Antibody contacts on an AraC family transcriptional regulator

The site on this target, an AraC family transcriptional regulator from Bacillota, posed a problem of mixed chemistry. Its largely helical surface placed acidic and basic side chains among methionines, valines and tyrosines, so an antibody Fv had to cover nonpolar groups without stranding the charges beside them. All structures and outcomes here were model predictions, and experiments might show different effects on binding.

Target sequence, possibly a single domain: MDKIYIKIINKTEDYIEENKHRKITLEDVANNINLSPYHFHRLFTKYSKETLNQFVTRMKMERSAMFLVVNKDITITEIAYKYGYTSSSSYNKAFKKYYGVSPTEYRKARMEKL

Starting Fv: VH: EVQLQQSGPELVKPGASVKMSCKASGYTFTRYEMHWVKQKPGQGLEWIGYIFPKNGNTKYNEKFKGKATLTSDKSSSTAYMELSSLTSEDSAVYYCARMIPPNYWGQGTLVTVSA VL: DIVMTQSPATLSVTPGDRVSLSCRASQSIYKPLHWYRQKSHESPRLLIKYASTLVSGIPSRFSGSGSGSDFTLSINSVEPEDVGVYYCQNNLLLPSTFGSGTKLEIK

Backbone model:
Amino acid sequence: MDKIYIKIINKTEDYIEENKHRKITLEDVANNINLSPYHFHRLFTKYSKETLNQFVTRMKMERSAMFLVVNKDITITEIAYKYGYTSSSSYNKAFKKYYGVSPTEYRKARMEKL
Amino acid sequence: EVQLQQSGPELVKPGASVKMSCKASGYTFTRYEMHWVKQKPGQGLEWIGYIFPKNGNTKYNEKFKGKATLTSDKSSSTAYMELSSLTSEDSAVYYCARMIPPNYWGQGTLVTVSA
Amino acid sequence: DIVMTQSPATLSVTPGDRVSLSCRASQSIYKPLHWYRQKSHESPRLLIKYASTLVSGIPSRFSGSGSGSDFTLSINSVEPEDVGVYYCQNNLLLPSTFGSGTKLEIK
Repeated sequence: MDKIYIKIINKTEDYIEENKHRKITLEDVANNINLSPYHFHRLFTKYSKETLNQFVTRMKMERSAMFLVVNKDITITEIAYKYGYTSSSSYNKAFKKYYGVSPTEYRKARMEKL
Repeated sequence: EVQLQQSGPELVKPGASVKMSCKASGYTFTRYEMHWVKQKPGQGLEWIGYIFPKNGNTKYNEKFKGKATLTSDKSSSTAYMELSSLTSEDSAVYYCARMIPPNYWGQGTLVTVSA
Repeated sequence: DIVMTQSPATLSVTPGDRVSLSCRASQSIYKPLHWYRQKSHESPRLLIKYASTLVSGIPSRFSGSGSGSDFTLSINSVEPEDVGVYYCQNNLLLPSTFGSGTKLEIK
């Protein structure tokens, strides 16, 4: 994998984590790493099998799933808003599409043997 | 570039303890669980547990409670595992890993317990 | 604990062959099933996440299918570099558990 692509992905991941509460656009990400939107889009699509929007969504799903497990007291509604979803219902739907289980079921499964 | 650099091999006697390290670089250490995995020679993979460096929370495979202790140091971006009361069953390669993609594994630390 | 049963234990093939590796969970784990390849003297490398999602940088000859309790890793044209041991991983229920592995070898 190209070293430049890995560097761009790491910077994009950092940007997403710091801005996860809002909508993230191609322009936002490109500007943060000092590339034109055109250049960023070309590099990203050259090396990635997913769109930026798909990547952002996947990052939010994976990060929120980890956060759910390590923060036992956060409600599903709280984490949905923390990651920029307008409702727990929309978060649950996206999460279930990615993991095959609801956020509540996921948390319970990861904690069942405590 | 992301790297998980593990400490070198250990040759130890039964009944002793050993503490190994896993230094993370190239990503934000506190944002991801650090997992530990055991592999005995010629055998499969066995999950030990994880630590979440931001708050120090741990989860252990019940089989390794009392055997393994997971800690971390946020300031040096280093995770640690201590194995106590070593026996020959503890002779293995031990990996640290970030299991949220992109997935990263350390090179492994060989522990050999020999009388 | 979830037992992950892999078959076959060893698979001897000729380059260009299509192969399928089986992984069965002792109870349903839905989608958090990952596949790794470990080459001799190397750390495991993630190939497929969540049963069917190919990891960036992994050749397209690899694919995964299944959900629930029955999972398959497919290589549609084996190359010599694919030699190694393949592990599936339950990553839904704790403790996370790995299968015993399928060794892929040439000839």

Numbering ran sequentially along each chain, with antibody residues marked heavy or light. Each step was made on the baseline, the best design up to that point. The starting Fv could not be placed reliably on the target.

1. Changing light Leu93 to Tyr in CDR-L3 gave a large predicted gain and became the baseline. The Fv now adopted a defined position, with the tyrosine against target Ala109. A broad ring may have covered that small nonpolar residue well, although the uncertain starting complex allowed no comparison of contacts.

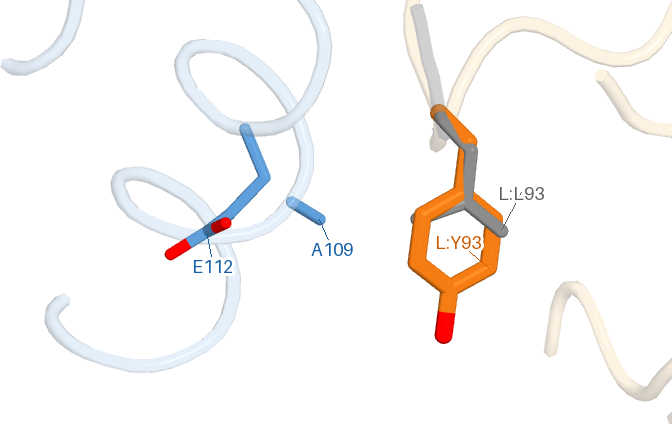
Light Leu93 to Tyr near target Ala109 and Glu112, with the old side chain gray, the new one orange and target residues blue. The close-ups each come from a single predicted structure, whose polar contacts are dashed; some don't hold up in repeat predictions, and the text doesn't count them.

2. With light Tyr30 to Ser in CDR-L1, the design ranked about the same, and the baseline stood. Tyrosine had rested on target Val101, whereas serine hydrogen-bonded to the backbone of target Gly100. The polar contact may have made up for the lost packing.

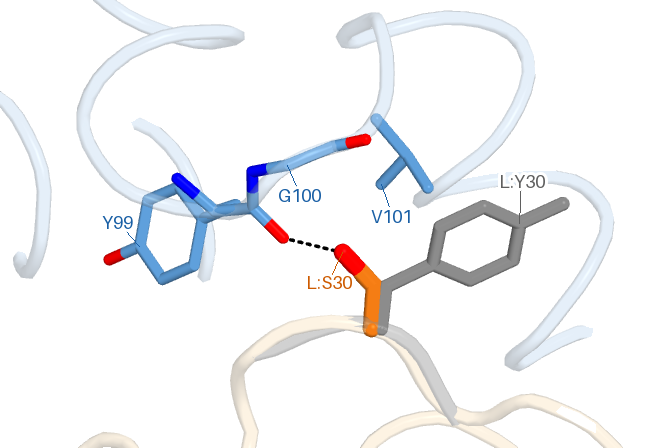
Light Tyr30 to Ser beside target Tyr99, Gly100 and Val101.

3. Light Tyr50 to Phe in CDR-L2 was predicted to be harmless but no improvement, so tyrosine stayed. Both rings lay against target Tyr98 and Tyr99, suggesting that the hydroxyl mattered little at this stage. Heavy Lys59 and Tyr60 picked up contacts with target Glu112, without a net benefit.

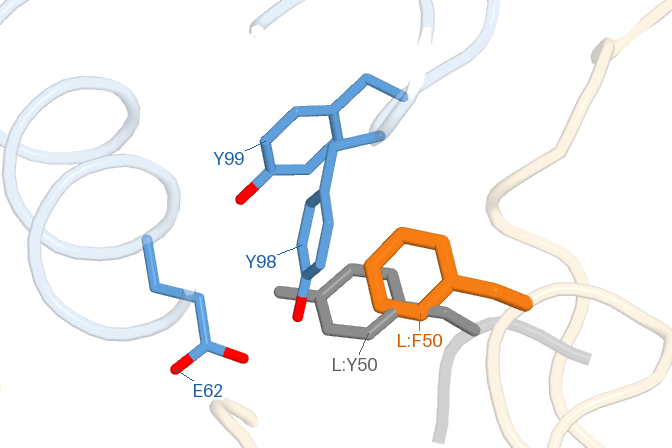
Light Tyr50 to Phe with target Glu62, Tyr98 and Tyr99.

4. The predicted effect of light Leu92 to Asn in CDR-L3 was strongly negative, and the change was dropped. Leucine had nestled against target Tyr106 and Ala109; with asparagine, the complex no longer had a dependable arrangement. A shorter, polar side chain was probably a poor match for this nonpolar patch.

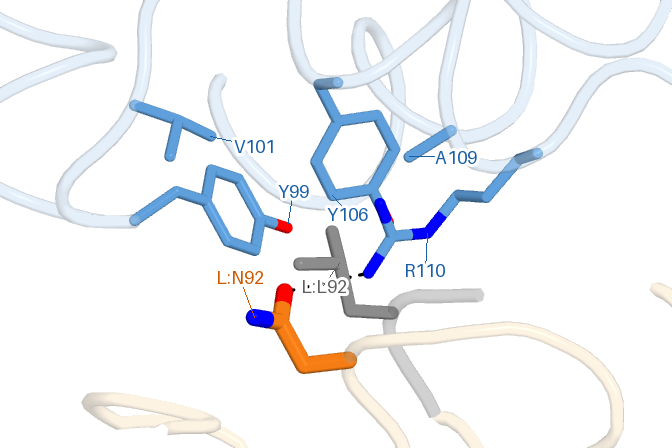
Light Leu92 to Asn among target Tyr99, Val101, Tyr106, Ala109 and Arg110.

5. Heavy Pro102 to Val in CDR-H3 ranked far higher and was carried forward. Proline had only grazed target Glu13, and valine made similarly faint contact with it and target Ile9. More happened elsewhere: heavy Pro101 settled onto target Glu13 and Met59, and light Lys31 onto target Tyr98, while heavy Thr28 lost its hydrogen bond to target Asp14. Removing proline's backbone constraint may have let the loop seat better.

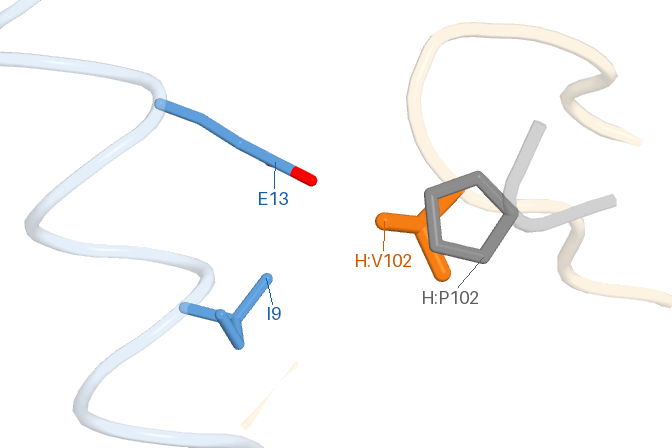
Heavy Pro102 to Val near target Ile9 and Glu13.

6. Light Lys31 to Arg in CDR-L1 brought neither a predicted gain nor a loss, and lysine was retained. Lysine had lain along target residues Lys97 to Gly100, hydrogen-bonding to the Lys97 backbone. Arginine kept that bond and added bonds to the backbone of target Tyr98 and Tyr99, but gave up packing on Lys97, and heavy Tyr32 left target Arg63. Either long, basic side chain seemed to suit these backbone carbonyls.

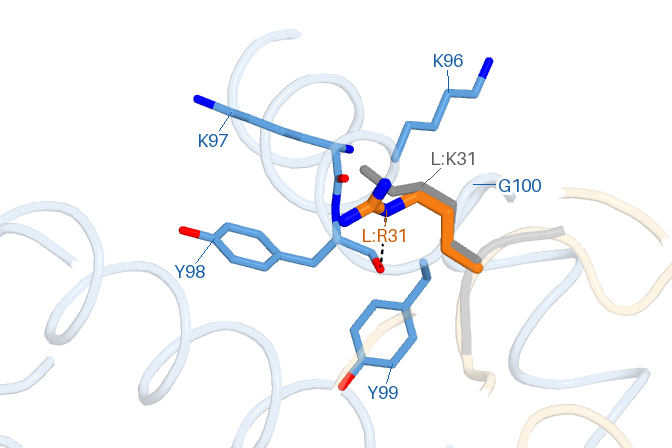
Light Lys31 to Arg along target Lys96 through Gly100.

7. Heavy Pro101 to Lys in CDR-H3 ranked much worse and was discarded. Like proline, lysine touched target Glu13 and Met59, and it added a salt bridge to target Glu17 and a hydrogen bond to the Glu13 backbone. However, the loop's backbone bond moved from target Arg58 to Glu62, and heavy Arg31 lost its salt bridge to target Asp14. Accommodating the long side chain may have cost more than its new bonds returned.

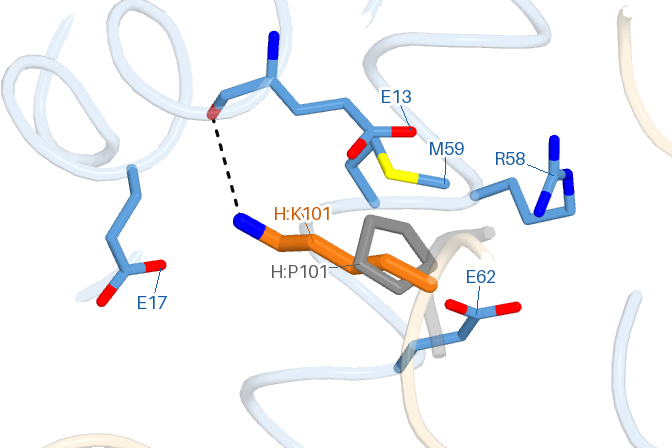
Heavy Pro101 to Lys among target Glu13, Glu17, Arg58, Met59 and Glu62.

8. Together, heavy Ile100 to Pro in CDR-H3 and light Asn91 to Gly in CDR-L3 produced a predicted loss, and neither was kept. Isoleucine had leaned on target Glu62 and Met66, while proline made no lasting contact. Heavy Glu33 and Phe52 also left Met66, although heavy Tyr32 reached it. Glycine preserved asparagine's backbone hydrogen bond to target Arg110. Poorer coverage of the methionine was a plausible cause, but the two changes were not tested separately.

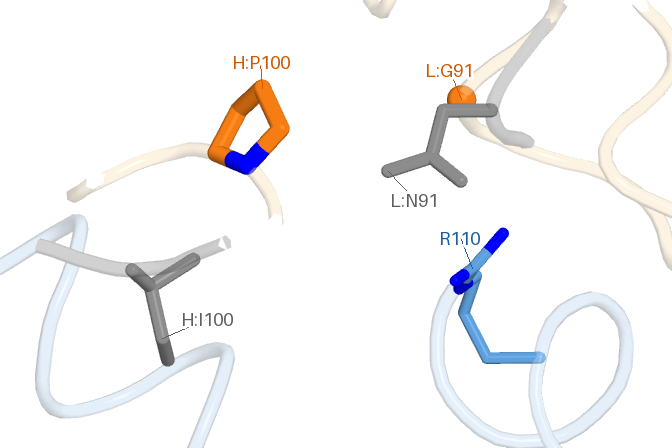
Heavy Ile100 to Pro and light Asn91 to Gly, with the old binder overlaid on the new pose and target Arg110 drawn.

9. Heavy Pro101 to Asn, combined with light Leu94 to Phe in CDR-L3, ranked better, and both entered the baseline. Asparagine kept proline's packing on target Glu13 and Met59 and extended it to target Arg63. In place of the backbone bond to target Arg58, it hydrogen-bonded to target Glu62 and the Met59 backbone, as a compact amide readily can. Phenylalanine kept leucine's contact with target Arg110, spread onto Glu112 and Lys113, and formed a backbone bond with Ala109. Heavy Tyr50 and Phe52 also gained packing on target Val70 and Phe67, respectively. Either change, or both, could have supplied the benefit.

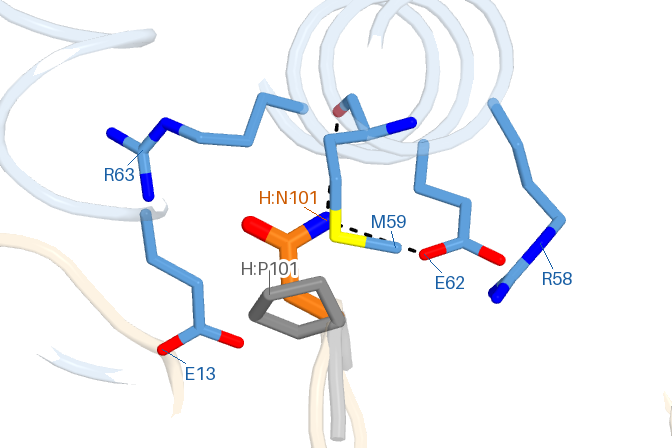
Heavy Pro101 to Asn among target Glu13, Arg58, Met59, Glu62 and Arg63.

10. A large predicted loss followed light Tyr50 to Arg, leaving the baseline as it was. By now the tyrosine packed against target Arg58, Glu62, Tyr98 and Tyr99, and hydrogen-bonded to Glu62 and Tyr99. Arginine still touched the target tyrosines and formed a salt bridge with Glu62, but it brought positive charge close to Arg58, and heavy Asn101 lost hydrogen bonds to target Met59 and Glu62. Given the tolerance of phenylalanine in step 3, this spot appeared to prefer an uncharged aromatic ring.

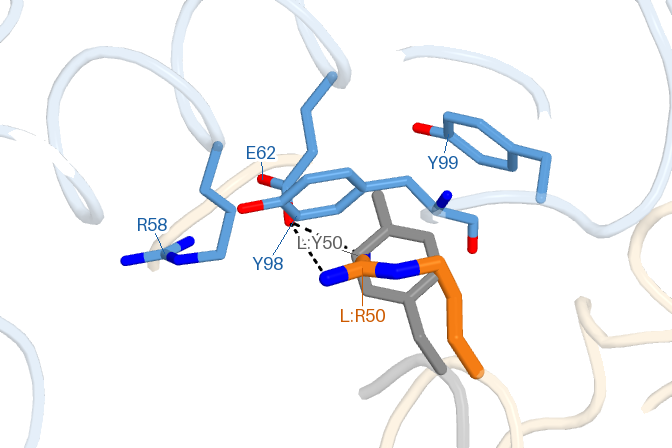
Light Tyr50 to Arg with target Arg58, Glu62, Tyr98 and Tyr99.

11. Heavy Asn101 to Tyr ranked lower and was not adopted. The ring rested on target Glu62 and Arg63 but lacked asparagine's hydrogen bonds and its packing on target Glu13 and Met59. Light Tyr50 also lost contact with target Arg58. Tyrosine was probably too bulky to sit where the amide had.

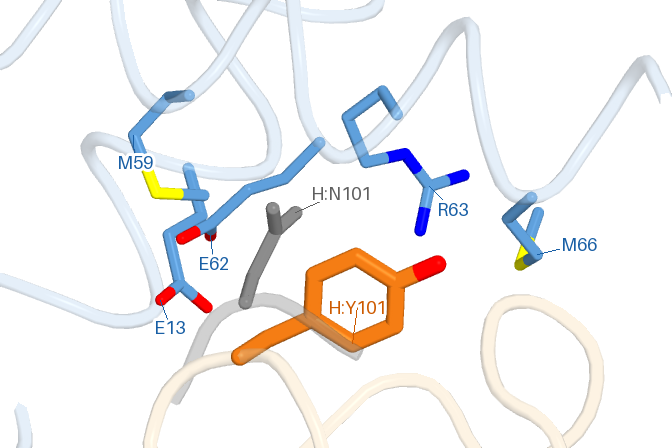
Heavy Asn101 to Tyr among target Glu13, Met59, Glu62, Arg63 and Met66.

12. Light Pro32 to Val in CDR-L1 was predicted to be harmful, so proline remained. Both residues touched target Tyr99, and the local contacts did not explain the result. Farther away, heavy Asn101 traded hydrogen bonds with target Met59 and Glu62 for bonds with Glu13 and Arg58. Proline's rigidity may have helped position the Fv as a whole.

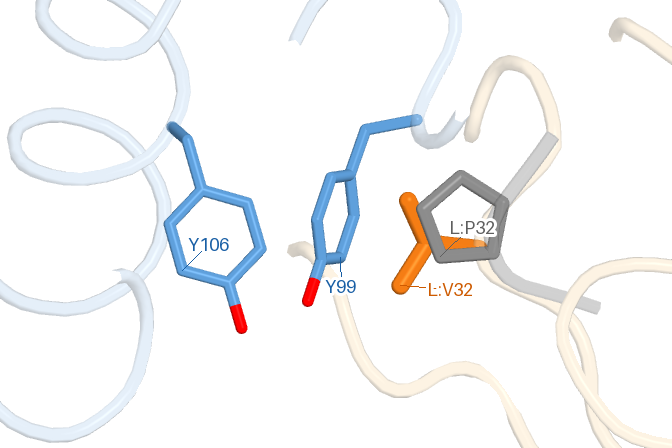
Light Pro32 to Val beside target Tyr99 and Tyr106.

13. With light Leu92 to Ala, the design ranked far lower, and leucine was kept. It had been in contact with target Val101, Tyr106 and Ala109, whereas alanine only brushed Ala109 and Arg110. Light Lys31 and heavy Phe52 lost packing too. Alongside step 4, this suggested that the patch needed nonpolar bulk, which a methyl group could not supply.

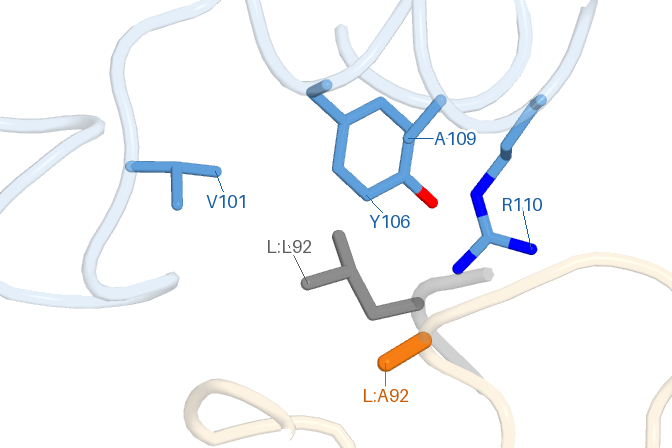
Light Leu92 to Ala among target Val101, Tyr106, Ala109 and Arg110.

14. The predicted effect of light Leu54 to Ile in CDR-L2 was neutral, and the baseline was unchanged. Both isomers only skimmed target Lys49, so the position of the branch probably had little to act on.

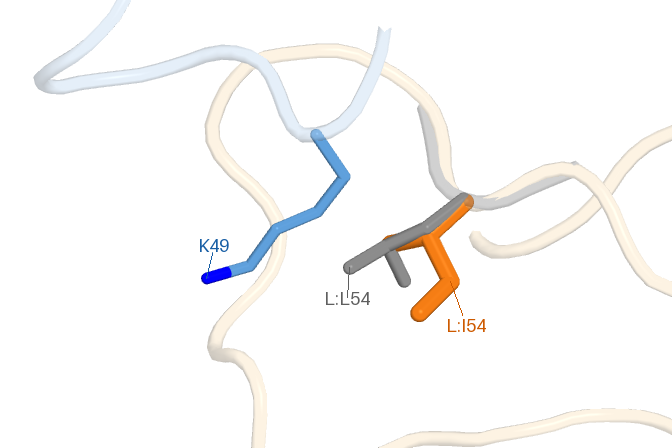
Light Leu54 to Ile near target Lys49.

15. Heavy Ile100 to Val ranked level with the baseline and was not taken forward. Valine preserved isoleucine's contact with target Met66 and also touched Glu62 and Arg63. Either branched, nonpolar side chain seemed adequate against the methionine.

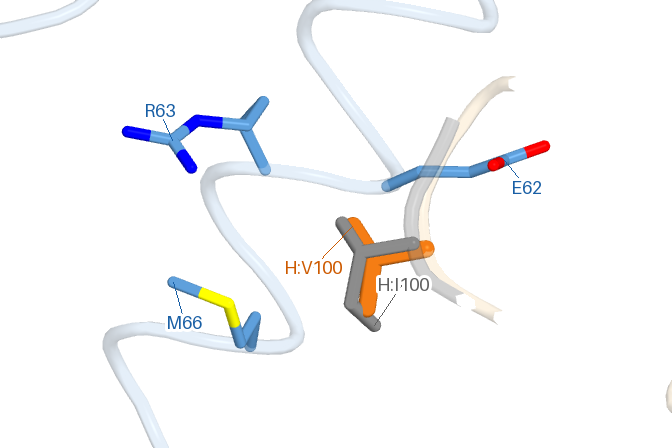
Heavy Ile100 to Val with target Glu62, Arg63 and Met66.

16. Heavy Asn101 to Arg was predicted to be very harmful and was rejected. Arginine formed a salt bridge with target Glu13 and reached target Phe55, but gave up asparagine's side-chain hydrogen bonds and its packing on target Met59 and Arg63. Neighboring heavy Val102 also lost its hold on Glu13. As with lysine and tyrosine, a large side chain seemed to disturb the fit here.

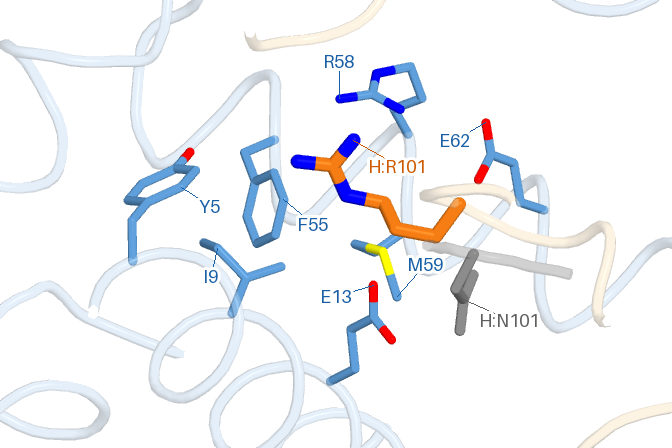
Heavy Asn101 to Arg among target Tyr5, Ile9, Glu13, Phe55, Arg58, Met59 and Glu62.

The best design overall came from step 9. It carried light Leu93 to Tyr, light Leu94 to Phe, heavy Pro101 to Asn and heavy Pro102 to Val, ranked far better than the start, and had a confidently predicted interface.

Final Fv: VH: EVQLQQSGPELVKPGASVKMSCKASGYTFTRYEMHWVKQKPGQGLEWIGYIFPKNGNTKYNEKFKGKATLTSDKSSSTAYMELSSLTSEDSAVYYCARMINVNYWGQGTLVTVSA VL: DIVMTQSPATLSVTPGDRVSLSCRASQSIYKPLHWYRQKSHESPRLLIKYASTLVSGIPSRFSGSGSGSDFTLSINSVEPEDVGVYYCQNNLYFPSTFGSGTKLEIK

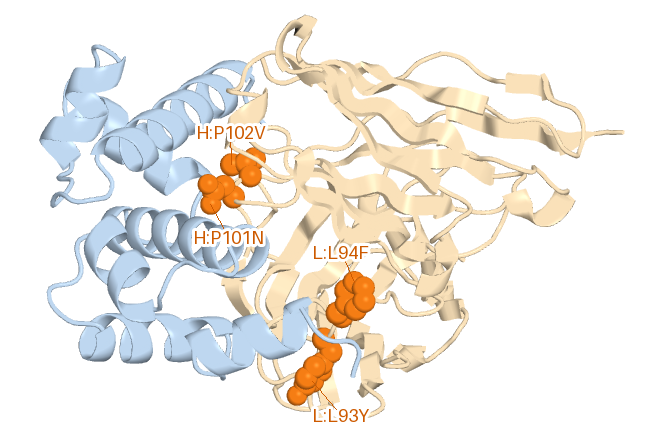
The whole final complex, with the target pale blue, the binder pale orange and side chains that differ from the start as orange spheres.

On the light chain, the predictions favored substantial nonpolar side chains: leucine at 92 against target Val101, Tyr106 and Ala109, and tyrosine at 93 against target Ala109 and Leu114. They also favored an aromatic ring at light 50 and proline at light 32, both beside target Tyr99. Phenylalanine at light 94 had support only as part of a pair, while light 30, 31 and 54 tolerated the alternatives tried.

On the heavy chain, the predictions favored isoleucine or valine at 100 against target Met66, and valine over proline at 102. Heavy 101 did best with a compact residue, with asparagine hydrogen-bonding to target Met59 and Glu62. They argued against shrinking light Leu92 or making it polar, placing a positive charge at light 50 beside target Arg58, and putting large side chains at heavy 101, even ones that formed a salt bridge.